# A nanobody against a Pseudomonas DUF4274 protein

The starting design is a 117-residue nanobody that rests its CDR2 and CDR3 loops on a DUF4274 domain-containing protein from Pseudomonas. Every structure and binding effect described here is a computational prediction, not a measurement.

Target sequence: MEEPDLTPLILDVIREHLESATPADWHAYADGSNYSDNQPGLKWLLDQPSLEVATALTIYWNLGAAWYVAFEHVEQVDDAETFEMLRLIETRVQNGFYQGRSIWFDPMQSESARPDDYPDQPVNRPVPPAMLQVVNGTEYYDQELVQSEYDDGLPLHVSQRIHDLFDSL

Starting nanobody: EVQLVESGGGLVQPGGSLRLSCVGSGRGVDKYSAGWYRQAPGQEPEFLARILSNGGPEYADSVKGRFTISRDLAKSTVYLQMDYLKPEDTAVYYCNALSVSAVKLAWGQGTQVTVSS

The two are predicted to dock like this:
């Protein structure tokens, strides 16, 4: 049995949400979405100058930056797209592209991916110091409380629209 | 890849109960929402229940009050408790797992439930 490809419709729902969402919703998406294939949403977020630095750092570490310290060049990795995304985030954080600083973040205290996740990984290219910064925002992200209002990093009403597409097949 | 295996189906008399299990494996399976569907021969699949990644349950009106979905994260298992079963509940029951943000959907192979005297 061949299923219709709902991917374009679902990506449109996600994009519509992200385009009208708050910085807190963006952070919840970055923290709670499924990194196996969320790249279209992440790439759109990473292009926004108003993105919180805390959210950019959350994406960076959730993409597996702690594992990639072993590699200096894209030819050494199986996932060139993720490698290039990591370098882009580094450049943009270092250059001050991301202007939001309201959300508090310390990479070493993250409830998600952390710089020390791969302690046995050889360090052939350390991350730039800017990626280890503490962002001294006044708004704190409590993963358990915030994510209870989201499904897979999307607000419940957005997630329901996507589930409805599958249920109408 | 996420893989799902259903179990717990069988033959039961009207008014009886069954508990279906859906065991998931694979990276990130515990972050997926999980759902139960059924399909009788010659019919379209029918949504029954889902449990969201945050643990919130949802039910179809046709089974509300009789079916209960639950999740045991330690075992990567989703359950469908079915009470007060009727002959109309006879079908193959499928679990699925969906990640809405990754646009990833996986199905189990199904388990037969037969409600008959």
């Amino acid at each position: 049995m061949e299923e219709p490809d709902l991917t374009p419709l679902i990506l449109d729902v996600i994009r519509e949400h992200l385009e009208s969402a708050t910085p807190a919703d963006w952070h919840a998406y970055a923290d709670g979405s499924n990194y196996s294939d969320n790249q279209p949403g992440l790439k759109w977020l990473l292009d926004q100058p108003s993105l919180e630095v805390a959210t950019a750092l959350t994406i960076y570490w959730n993409l597996g930056a702690a594992w990639y310290v072993a590699f200096e060049h894209v030819e050494q990795v199986d996932d060139a797209e993720t490698f290039e995304m990591l370098r882009l985030i580094e450049t943009r954080v270092q250059n001050g592209f991301y202007q939001g600083r309201s959300i508090w973040f310390d990479p070493m205290q993250s409830e998600s991916a952390r710089p020390d996740d791969y302690p046995d990984q050889p360090v052939n290219r350390p991350v730039p110091p800017a990626m280890l910064q503490v962002v001294n925002g006044t708004e704190y992200y409590d993963q358990e409380l915030v994510q209870s209002e989201y499904d897979d990093g999307l607000p419940l009403h957005v997630s329901q629209r996507i589930h409805d597409l599958f249920d109408s097949l | 890849e996420v893989q799902l295996v259903e179990s717990g189906g069988g033959l039961v008399q009207p008014g009886g109960s069954l508990r279906l299990s859906c065991v998931g494996s694979g990276r990130g399976v515990d972050k997926y929402s999980a759902g139960w569907y059924r399909q009788a021969p010659g019919q379209e699949p029918e949504f029954l229940a889902r449990i969201l990644s945050n643990g919130g349950p949802e039910y179809a009106d046709s089974v509300k009050g009789r079916f209960t979905i639950s999740r045991d994260l330690a075992k990567s298992t989703v359950y469908l408790q079915m009470d007060y079963l009727k002959p109309e509940d006879t079908a193959v029951y499928y679990c699925n797992a969906l990640s809405v943000s990754a646009v990833k959907l996986a199905w189990g192979q199904g388990t037969q439930v037969t409600v008959s005297s």

Residues are numbered sequentially along each chain, not by an antibody scheme. The binder's CDR3 runs across the target's N34, D37 and D152, reaching its T7, I10 and F166. CDR2 covers the target's S148 to D152, while binder Y37 and R50 meet target D167. Each design mutates the parent sequence, meaning the best one so far.

## The CDR3 tip and CDR1

Changing V to R at position 100 in CDR3 is predicted to impair binding severely. The valine lies against target D152, L154, I162 and H163, whereas the mutant has no reliable placement. A long, charged side chain probably suits this partly hydrophobic site poorly.

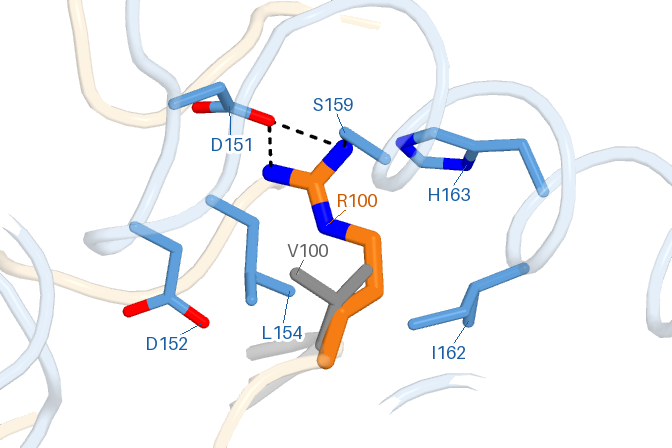
V to R at position 100 near target D152, L154 and I162, with the old side chain gray, the new one orange and target residues blue. The close-ups each come from a single predicted structure, whose polar contacts are dashed; the text counts only contacts that most of the models share.

Next door, S to A at position 101 is strongly disfavored by the calculation. The serine hydrogen-bonds to target D152 and the backbone of target N34. Alanine lacks only the hydroxyl, yet the binder's position becomes uncertain, suggesting that this group anchors the loop.

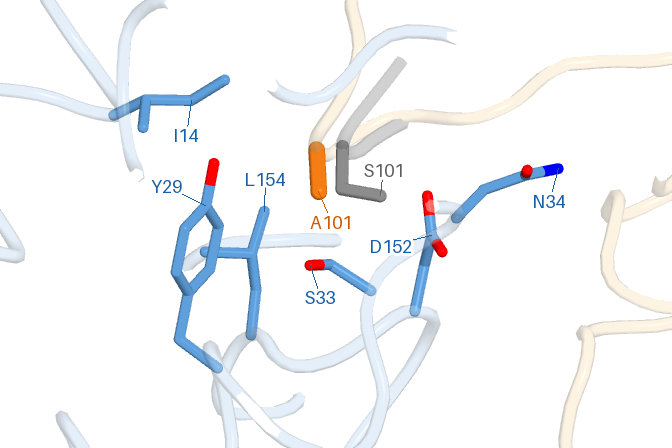
S to A at position 101, with target S33, N34 and D152.

With S to V at position 33 in CDR1, the modelled interaction gets much weaker. This serine only grazes target D151 and H163, and the mutant yields no trustworthy complex. Such light contacts explain little, though a branched side chain may lack room.

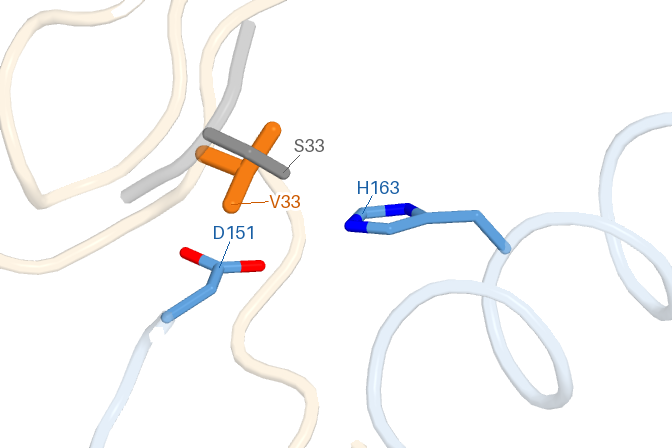
S to V at position 33, with target D151 and H163.

S to I at position 101 is predicted to impair binding greatly. Isoleucine reaches target Y29 and keeps the backbone hydrogen bond to target D152, but the hydroxyl's bonds vanish, as does the bond from binder S99 to target N34. Hydrophobic contact seems a poor substitute.

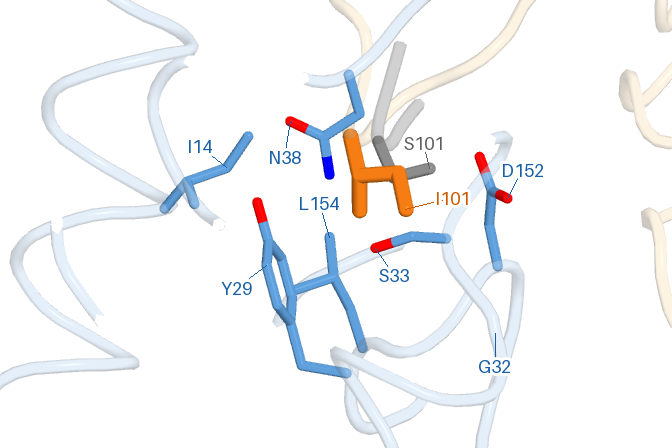
S to I at position 101, with target Y29, S33 and D152.

The calculation also strongly disfavors S to R at position 33. The serine's light touch on target D151 and H163 gives way to an unresolved pose. Arginine could in principle pair with the aspartate, so bulk may be the obstacle.

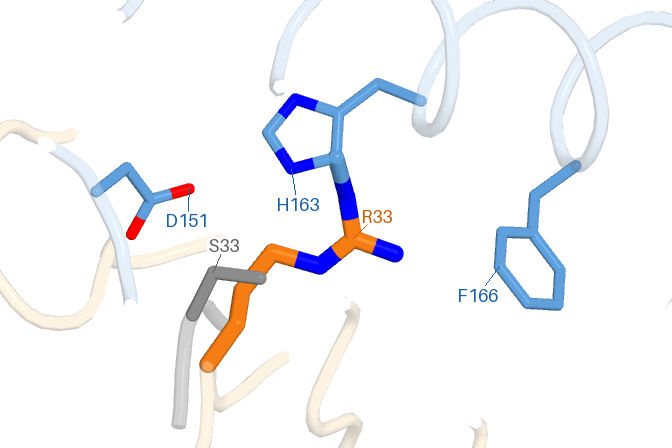
S to R at position 33, with target D151 and H163.

## The CDR3 flank and the surface around target H163

L to R at position 105 is predicted to improve binding. Like leucine, arginine lies against target F166, and it adds a hydrogen bond to that residue's backbone. Its long stem and polar tip plausibly serve both roles. Elsewhere, binder K31 gains contacts with target G32 and N34. R105 joins the parent sequence.

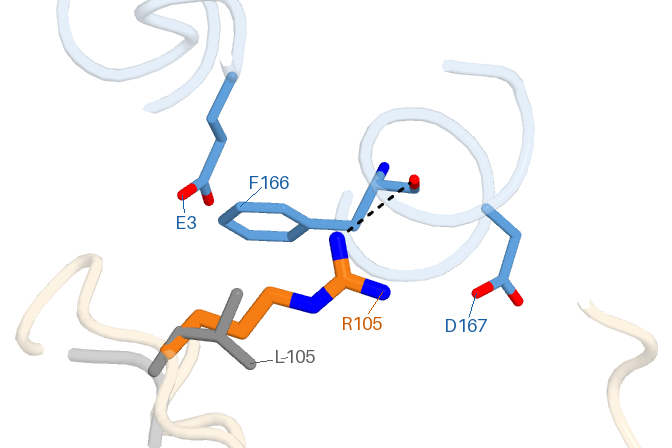
L to R at position 105, with target E3, F166 and D167.

On this new parent, V to R at position 100 makes the modelled interaction far weaker. Arginine keeps contact with target D152, L154 and I162, forms a salt bridge with D151 and hydrogen-bonds to S159 and H163. However, valine's backbone bond to D152 disappears, along with several CDR1 contacts. Fitting the larger residue apparently disturbs its surroundings.

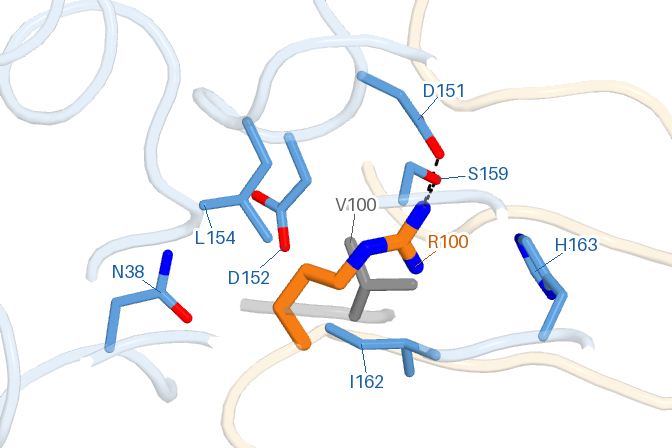
V to R at position 100, with target D151, D152, S159 and H163.

S to E at position 33 is disfavored by the calculation. In the current parent the serine hydrogen-bonds to target H163. Glutamate does too, but brings its negative charge close to target D151, and binder R50 loses its own bond to H163. Repulsion and crowding may both contribute.

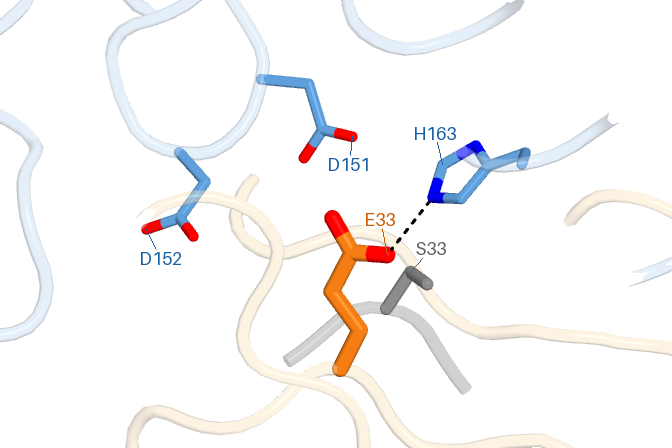
S to E at position 33, with target D151, D152 and H163.

## CDR2 beside target S148 and L156

The modelled interaction gets stronger with G to Q at position 56. Glycine makes no lasting target contact, while glutamine hydrogen-bonds to the backbone of target S148, a natural partner for an amide. Binder W107 also gains a bond to target E3. The parent sequence takes on Q56.

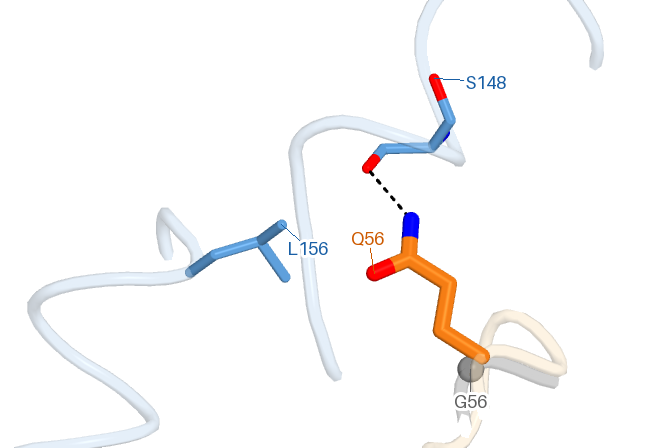
G to Q at position 56, with target S148 and L156.

L to F at position 52 is favored by the calculation. In the parent, leucine rests only on target D151, whereas phenylalanine also covers L156 and H163, probably filling the space more completely. Binder E58 gains a hydrogen bond to target Q160, and F52 is carried forward.

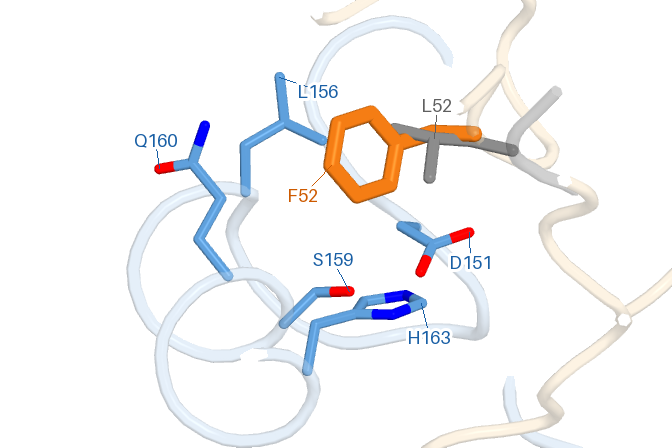
L to F at position 52, with target D151, L156 and H163.

## The loops facing target D152 and Q160

S to K at position 101 is predicted to impair binding sharply. Lysine stretches to target I14, Y29 and L154 and finds new hydrogen bonds, but gives up serine's bond to the target N34 backbone. Binder S99 and V100 also lose their bonds to target D152, so the extra reach appears to unsettle the loop.

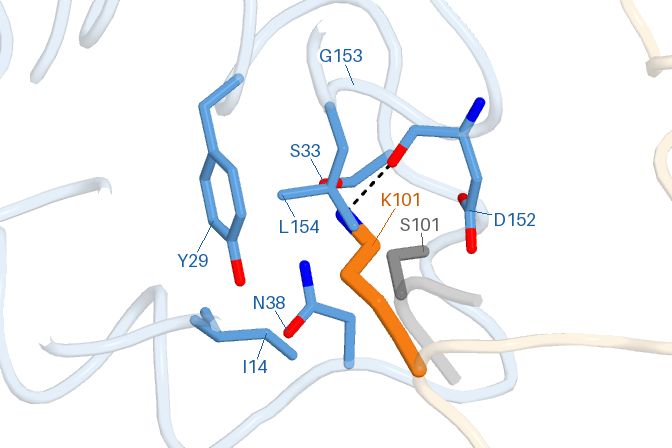
S to K at position 101, with target I14, Y29, D152 and L154.

E to Q at position 58 in CDR2 leaves predicted binding essentially unchanged. Both residues hydrogen-bond to target Q160, suggesting the charge is dispensable. The parent keeps its glutamate.

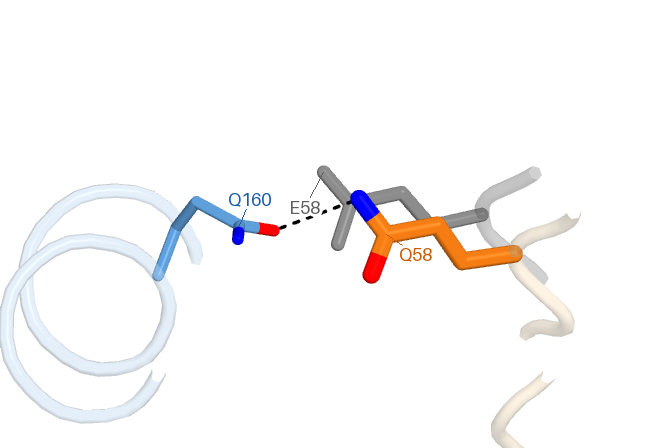
E to Q at position 58, with target Q160.

The calculation is likewise indifferent to E to D at position 58. The shorter aspartate scarcely reaches target Q160, so the lost hydrogen bond seems to contribute little. E58 stays.

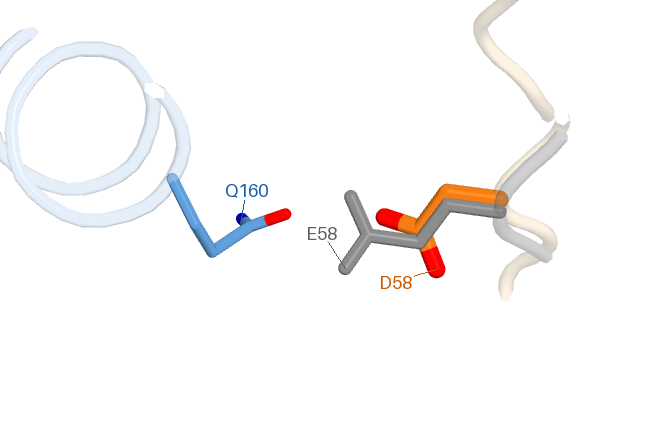
E to D at position 58, with target Q160.

With S to G at position 101, the modelled interaction weakens greatly. Serine's bonds to target N34 and D152 give way to glancing contacts, and binder A102 and K104 lose packing against target N34 and D37, respectively. Smallness alone is evidently not enough.

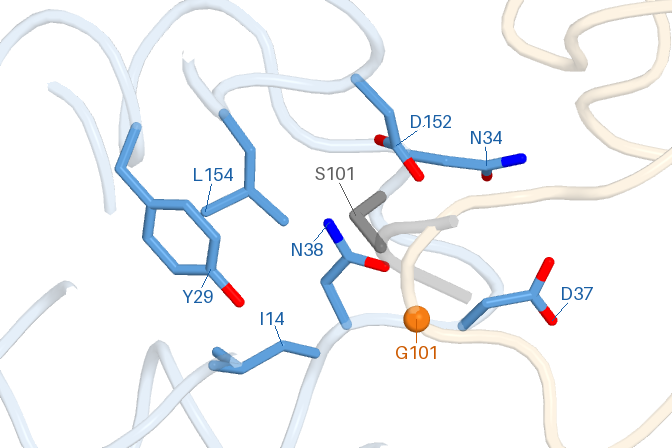
S to G at position 101, with target N34, D37 and D152.

## CDR1 and CDR3 along target G32 to N38

K to V at position 31 in CDR1 is heavily disfavored by the calculation. Lysine lies along target G32, S33 and N34 and hydrogen-bonds to the G32 backbone. Valine holds none of these contacts, presumably because it is too short.

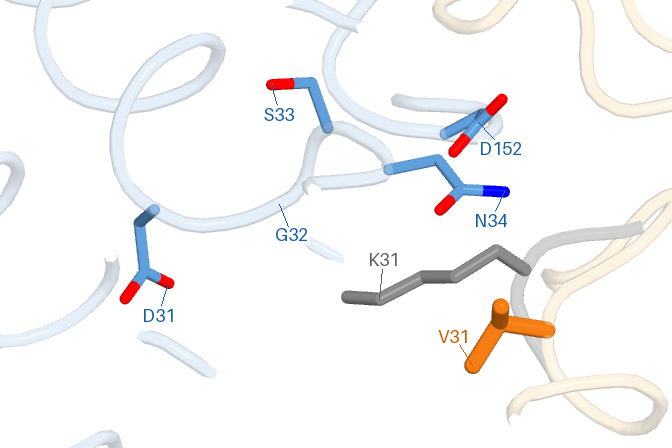
K to V at position 31, with target G32, S33 and N34.

K to Y at position 31 is predicted to impair binding, though less severely. Tyrosine preserves the packing along target G32 to N34 but not the hydrogen bond. Reach seems to supply part of lysine's value, and its charged amine may supply the rest.

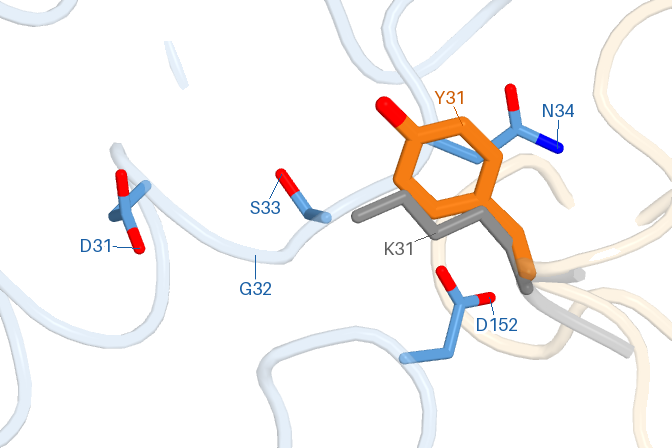
K to Y at position 31, with target G32, S33 and N34.

S to H at position 101 makes the modelled interaction much weaker. Histidine still hydrogen-bonds to target D152 and spreads onto Y29, N38 and L154. Yet both this position and binder S99 lose their bonds to target N34, suggesting that a larger polar group cannot reproduce serine's geometry.

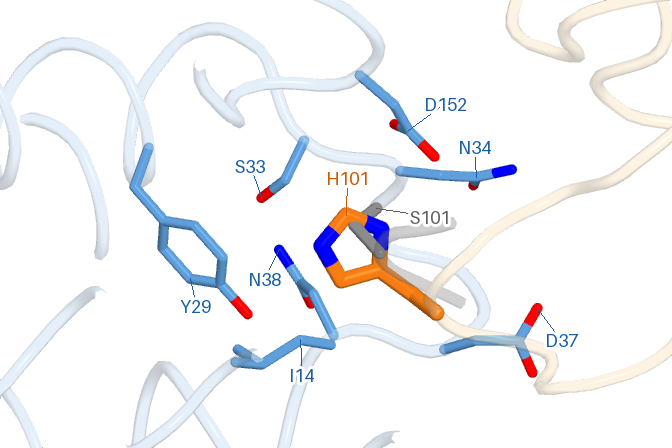
S to H at position 101, with target Y29, N34, N38 and D152.

The calculation strongly disfavors A to R at position 102. Arginine retains alanine's contacts with target N34 and D37 and adds a salt bridge to D37. Meanwhile, binder K31 loses its hold on target G32 and N34, and binder N54 its bond to the target Y150 backbone. These losses may outweigh the new charge pair.

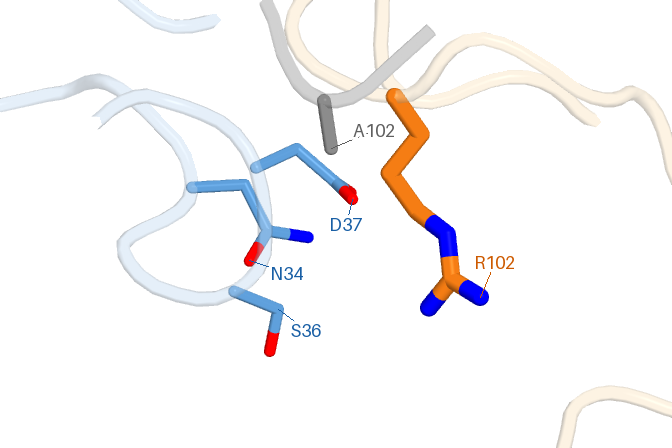
A to R at position 102, with target N34, S36 and D37.

## What the target wants

The best design combines L to F at position 52, G to Q at position 56 and L to R at position 105, and is predicted to bind far better than the start. In its confidently modelled interface, R105 still rests on target F166, although their hydrogen bond is no longer seen.

Final nanobody: EVQLVESGGGLVQPGGSLRLSCVGSGRGVDKYSAGWYRQAPGQEPEFLARIFSNGQPEYADSVKGRFTISRDLAKSTVYLQMDYLKPEDTAVYYCNALSVSAVKRAWGQGTQVTVSS

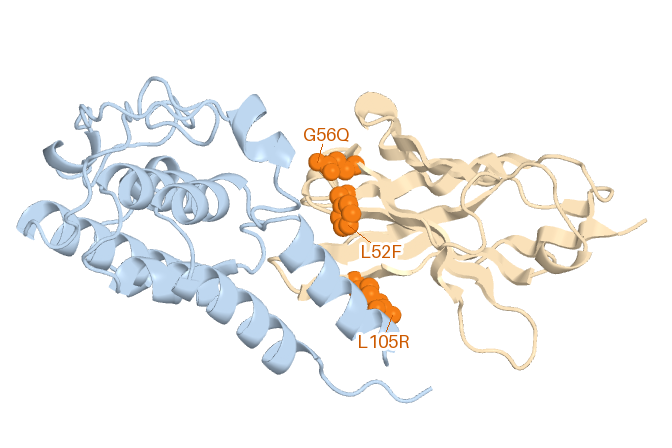
The final complex, with the target pale blue, the binder pale orange and side chains that differ from the start as orange spheres.

The predictions favor a compact CDR3 tip: serine at binder position 101 to bridge target N34 and D152, valine at 100 against target L154 and I162, and alanine at 102. In CDR1 they favor a small serine at 33 and a lysine at 31 that reaches the target G32 backbone. Binder Y37, R50, S53 and N54 supply polar contacts to the target's D167, H163 and S148 to D152 stretch, though none is tested by mutation.

The predicted gains lie around this core: an aromatic ring at binder position 52, an amide at 56 and arginine at 105, while 58 tolerates conservative changes. The calculation argues against replacing S101, enlarging the side chains at 33, 100 or 102, or adding negative charge beside target D151. Although the target is acidic, a new salt bridge is not favored where it comes at the cost of existing hydrogen bonds.